Redesigning a minibinder against bacterial ribonuclease P protein

The target was the protein component of bacterial ribonuclease P: MKSIYRLKKNYQYNYVYKHSQSVADNYFVLLYTKSNVKQTKFGFSVSKKFGHAVQRNRIRRQMKAAVSGLIDEVKCGYNAIFIPRKSEPYDYATIVDSFRKLLARAEMLQ

The starting binder was a helical design of 72 residues: QEPPENLTQDQKADLILILHDLLLERGLADESLAGETQAEYARRILERAEAEPDPDPEVIEAARRMLRQFEQ

The site centred on target strands bearing Val29, Leu31 and Ile83, bordered by Tyr17, a polar stretch from Ser20 to Ser22, and the basic Lys48, Lys49 and Arg85. The binder's first helix lay across it, presenting Ala13, Ile16, Leu17 and His20 to the hydrophobic centre, while its Gln38 reached target Ser20.

All structures and outcomes here were predicted by computation, and none came from an experiment. Each variant was built on and compared with the best design so far, called the template.

1. When K12E and A13L were introduced into the starting design, predicted binding improved. Binder Ala13 had reached only target Ile83, whereas leucine also met Ser45, Val46 and Ser47. Glu12 stayed against target Tyr17 but lacked the lysine's hydrogen bond to Asn14. Better filling at position 13 seemed the likelier benefit, though the replacements were not separated. This variant became the template.

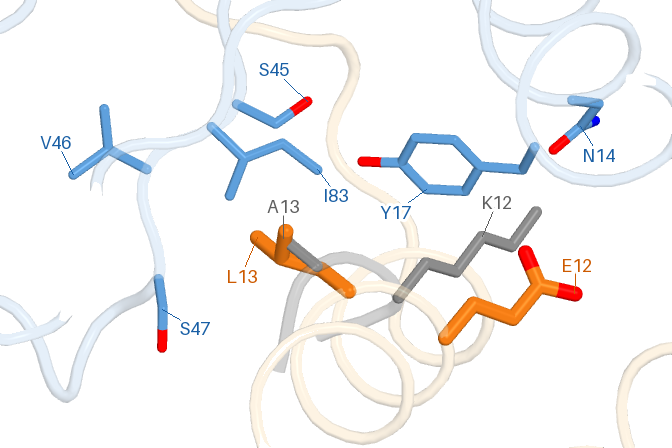
A13L and K12E, with old side chains in gray, new ones in orange, and target Asn14, Tyr17, Ser45, Val46, Ser47 and Ile83 in blue. Here and below, any dashes link polar atoms that lie close in one sampled model; the text follows the consensus of the predictions, so the two can differ.

2. The variant with L33G and A42L was predicted to bind far more weakly than the template. Binder position 33 lost its backbone hydrogen bond to target Gln21, and position 42 had no lasting contact before or after. Glycine may have loosened the second helix, or leucine crowded the binder's own fold. Neither was kept.

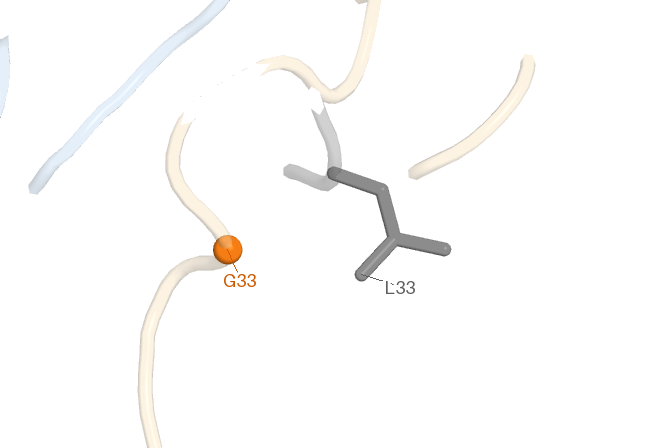
L33G in the binder, with no target residue near enough to draw.

3. Carrying L13A and L24E, the modelled complex appeared less stable, and the template stood. Alanine withdrew from target Ser45, Val46 and Ser47, retaining only Ile83. Glu24 formed a salt bridge with target Arg85, where leucine had simply rested against it. The lost packing at position 13 probably outweighed whatever the charge pair offered.

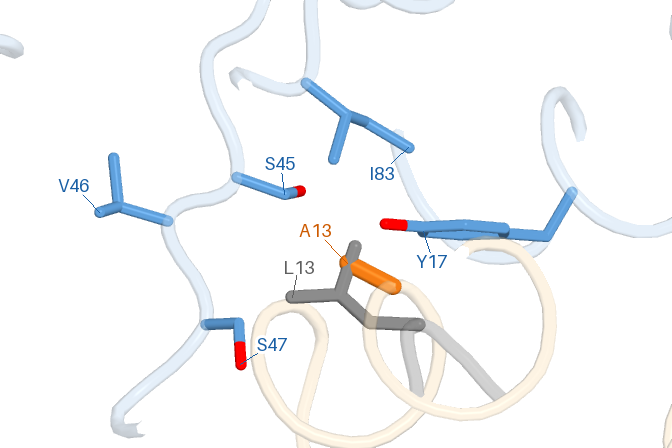
L13A beside target Tyr17, Ser45, Val46, Ser47 and Ile83.

4. With Q9E and I16L, computed affinity fell sharply. Binder Gln9 had hydrogen-bonded to target Asn10 and Asn14, while glutamate only lay against Tyr13 and Tyr17. Leu16 kept target Leu31 and added Val29. An unpaired charge beside aromatic rings could have been costly, as could the altered branching at position 16. Both were dropped.

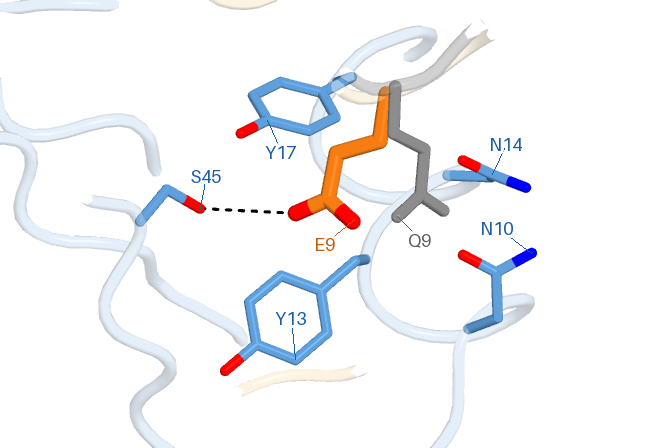
Q9E among target Asn10, Tyr13, Asn14 and Tyr17.

5. Introduced together, L17Q, E31W and F70E severely impaired predicted binding and were discarded. The binder could no longer be placed reliably. In the template, Leu17 had rested against target Ile83 and Arg85, Glu31 had touched Val23 and paired with Arg105, and Phe70 had met Tyr17. Making hydrophobic contacts polar and removing a salt bridge were both plausible causes.

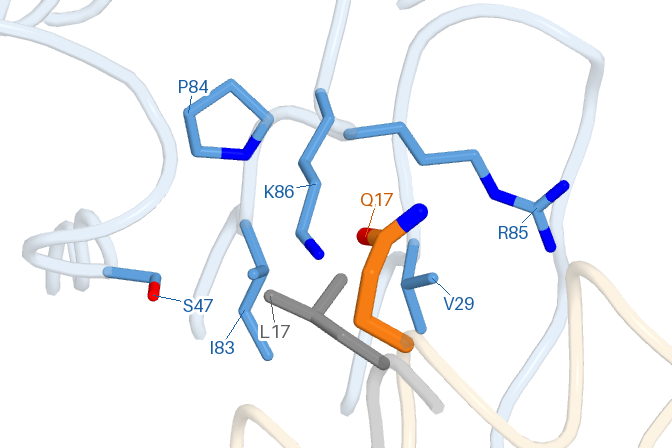
L17Q, with the variant laid onto the template's pose, near target Val29, Ser47, Ile83 and Arg85.

6. When N6L and L24V were introduced, predicted binding weakened, so the template was retained. Leucine could not reproduce the hydrogen bond from binder Asn6 to target Asn10. Val24 still touched target Arg85, but valine generally suits a helix less well than leucine, so either replacement might have contributed.

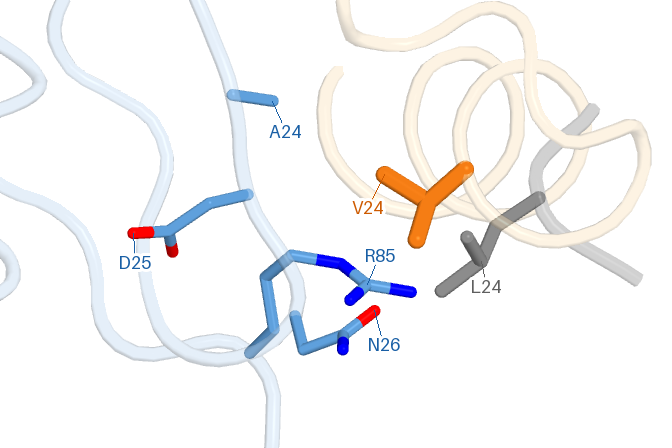
L24V beside target Ala24, Asp25, Asn26 and Arg85.

7. The variant with Q1Y and L24H was predicted to bind about as strongly as the template, and was not adopted. His24 stayed against target Arg85 and added a hydrogen bond to Asn26. The backbone at binder position 1 kept its bond to target Arg6 but lost that to Lys64. These changes may have cancelled, or simply mattered little.

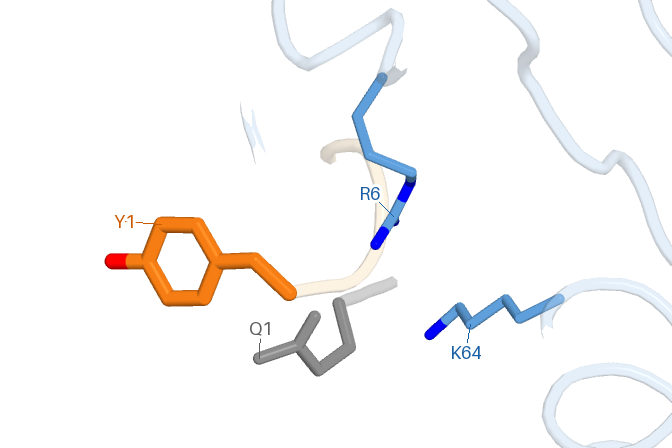
Q1Y with target Arg6 and Lys64.

8. Carrying E2Y and L17D, the modelled complex appeared far less stable, and both were rejected. No dependable arrangement emerged. Binder Glu2 had formed a salt bridge with target Arg60, which tyrosine could not replace. Aspartate at 17, despite target Arg85 nearby, presumably made a poor substitute for leucine against the nonpolar Ile83.

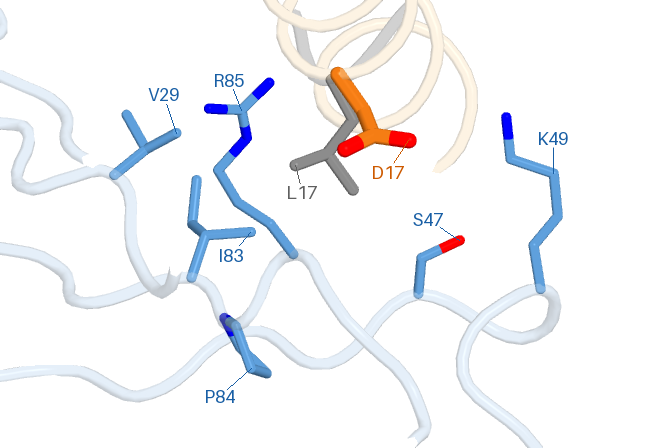
L17D with target Val29, Ser47, Lys49, Ile83 and Arg85.

9. With P4I and Q38Y, expected affinity was greatly lowered, leaving the template unchanged. Binder Pro4 had nestled against target Lys9, Asn10 and Tyr13, whereas isoleucine only grazed Asn10. Tyr38 exchanged glutamine's bond to the target Ser20 backbone for a bond to Ser22 and contact with Leu31. Binder His20 lost its own bond to Ser22, suggesting that the bulky ring disturbed its neighbours.

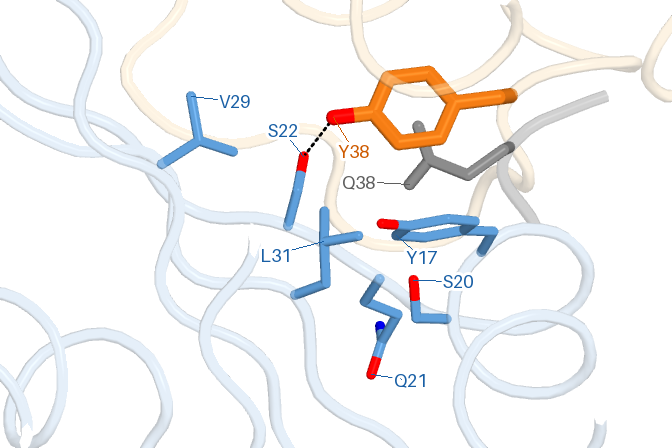
Q38Y among target Tyr17, Ser20, Gln21, Ser22 and Leu31.

10. Introduced together, Q9P, L24E and Y41K improved predicted binding. Lys41 hydrogen-bonded to the backbone and side chain of target Ser22, where tyrosine had made no lasting contact, and Glu24 paired with target Arg85. Pro9 gave up glutamine's hydrogen bonds and only brushed target Asn14 and Tyr17, so those bonds were dispensable here; proline is often comfortable near the start of a helix. The credit could not be divided, and all three entered the template.

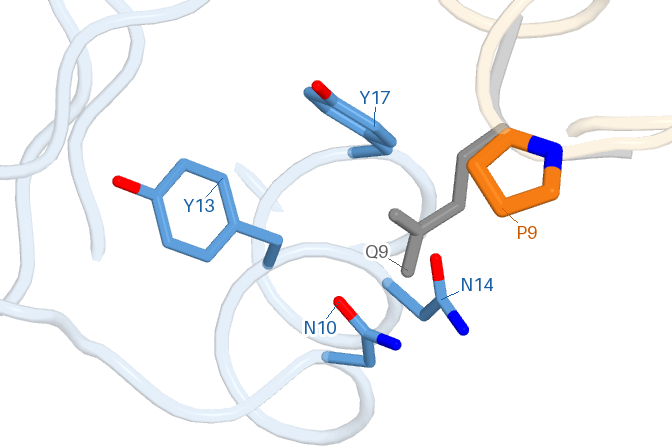
Q9P beside target Asn10, Tyr13, Asn14 and Tyr17.

11. When I16Q, H20Y and E36L were introduced, predicted binding became much weaker, and none was kept. Gln16 bonded to the target Tyr17 backbone but brought a polar amide against Leu31 and Ile83. Tyr20 preserved histidine's contacts except the backbone bond to target Arg85. Leu36 lost the main-chain pairing with target Ser22. Burying the amide and breaking that pairing both looked like liabilities.

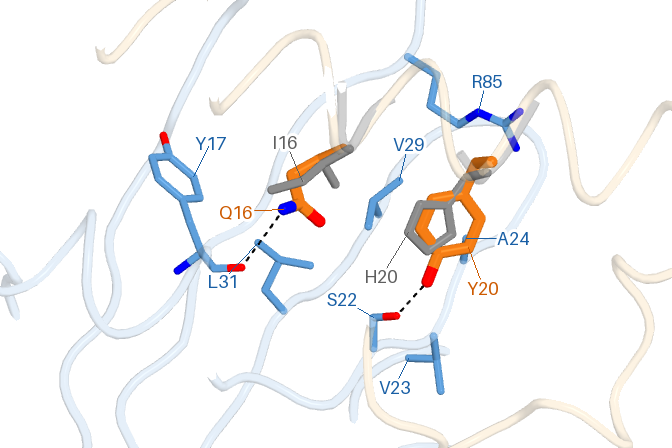
H20Y and I16Q with target Tyr17, Ser22, Ala24, Val29, Leu31 and Arg85.

12. The variant with D10M and L17A was predicted to bind far more weakly and was set aside. Its position on the target was uncertain. Methionine removed the charge that had paired binder Asp10 with target Lys48, and alanine was probably too short to cover Ile83 and Arg85. Every variant lacking Leu17 had fared badly, though always with other replacements present.

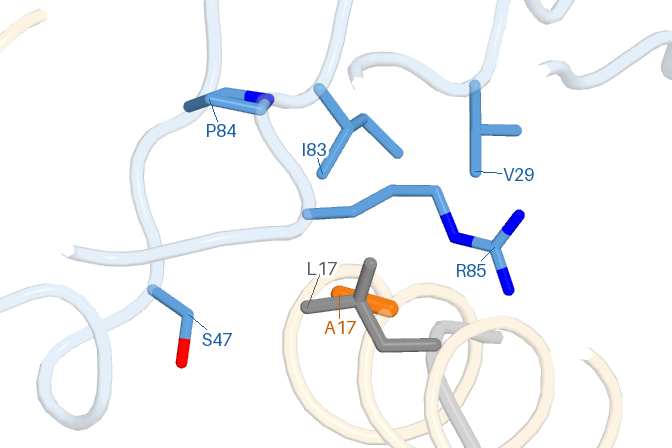
L17A with target Val29, Ser47, Ile83, Pro84 and Arg85.

13. Carrying D10E and H20F, the modelled complex appeared more stable. Phe20 gave up histidine's hydrogen bonds and lay against target Ser22, Ala24 and Val29, a largely nonpolar patch that may prefer a ring without polar atoms. The longer Glu10 traded the salt bridge with target Lys48 for packing against it and a bond to its backbone. Either could have helped, and both joined the template.

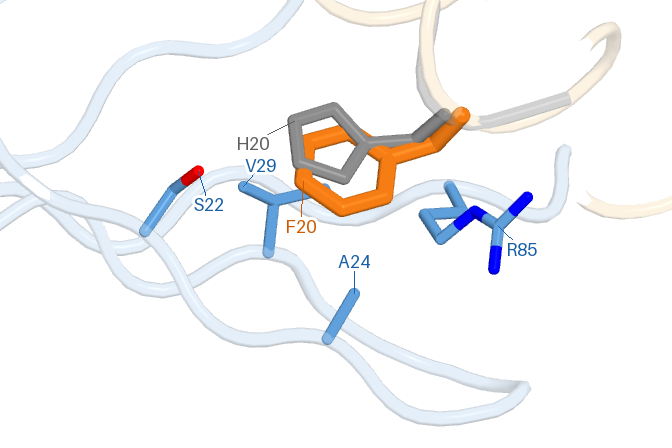
H20F beside target Ser22, Ala24, Val29 and Arg85.

14. With E36M and T37S, computed affinity was lowered, and the template stayed. Met36 kept the main-chain bond to target Ser22, and Ser37, like threonine, only skimmed the target around Ser20 and Gln21. The contacts did not explain the loss.

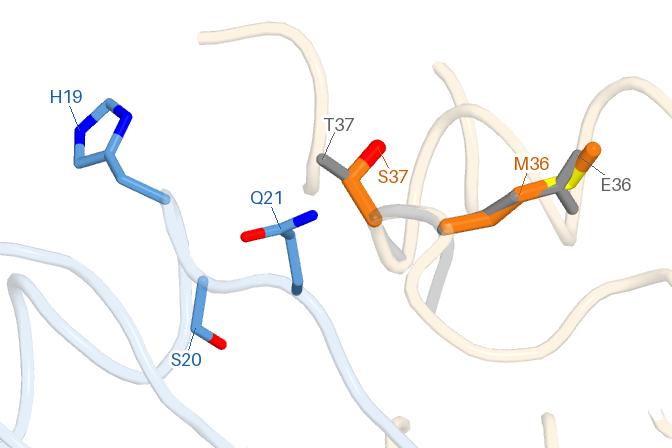
E36M and T37S near target His19, Ser20 and Gln21.

15. Introduced together, L23F, E36M and T37S greatly impaired predicted binding and were not retained. No trustworthy placement was found. Only L23F distinguished this variant from the previous one, which implicated it in the further decline. Binder Leu23 had no persistent target contact, so the larger ring may have disrupted packing within the binder.

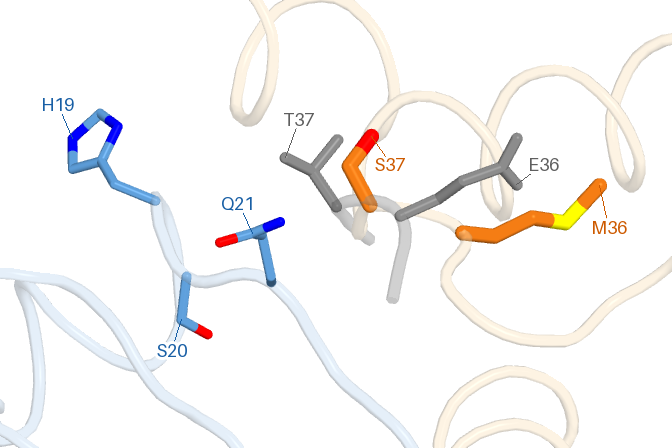
E36M and T37S, with the variant laid onto the template's pose, near target His19, Ser20 and Gln21.

16. When T37S and I45V were introduced, predicted binding weakened drastically, and the binding geometry was again unresolved. Binder Thr37 had touched the target only lightly, and Ile45 had no sustained contact. Since variant 14 had stayed docked with Ser37, suspicion fell on valine thinning the binder's internal packing, alone or in concert with the loop replacement.

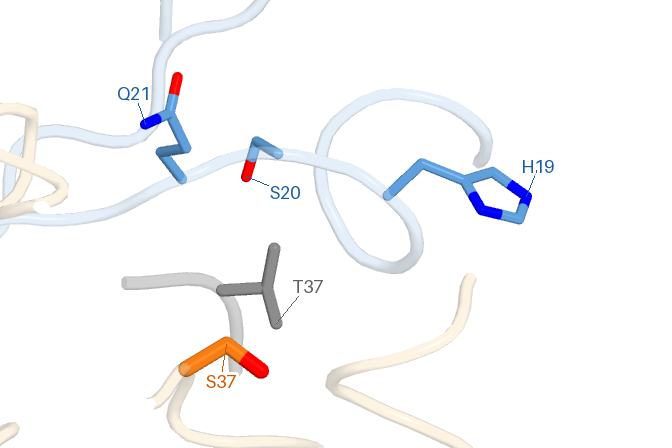
T37S, with the variant laid onto the template's pose, near target His19, Ser20 and Gln21.

The best design overall was variant 13, carrying Q9P, D10E, K12E, A13L, H20F, L24E and Y41K. It was predicted to bind far better than the start, with a confidently modelled interface. Its sequence was: QEPPENLTPEQELDLILILFDLLEERGLADESLAGETQAEKARRILERAEAEPDPDPEVIEAARRMLRQFEQ

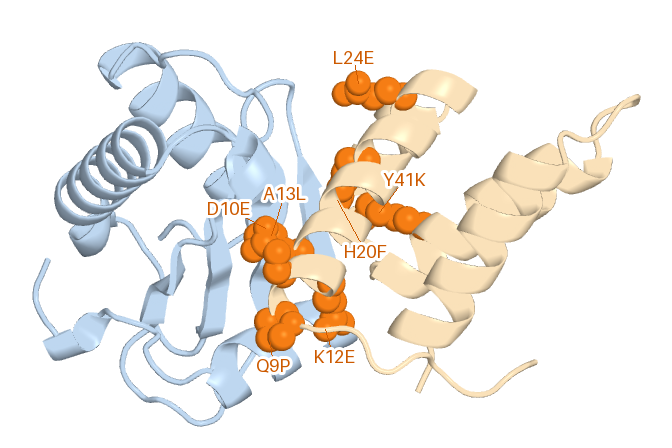
The whole final complex, with the target in pale blue, the binder in pale orange, and side chains that differ from the start as orange spheres.

For this target, the predictions favored a hydrophobic stripe along the binder's first helix: Leu13 against target Ser45, Ser47 and Ile83, Ile16 against Tyr17 and Leu31, Leu17 against Ile83 and Arg85, and Phe20 over Ala24 and Val29. They favored acidic side chains alongside it, with binder Glu10 at target Lys48, Asp14 at Ser47 and Lys49, and Asp21 and Glu24 at Arg85. The target's Ser20 to Ser22 stretch was best served by hydrogen bonds, from the binder backbone at Gly35 and Glu36 and from the long polar Gln38 and Lys41.

Because replacements came in groups, the cautions were less certain. The predictions disfavored variants that shrank binder positions 13 or 17, made 16 or 17 polar, put glutamate at 9 or tyrosine at 38, or altered the loop at 36 and 37. They also favored leaving binder Leu23, Leu33, Ala42 and Ile45 alone, probably because these supported the fold that presented the interface.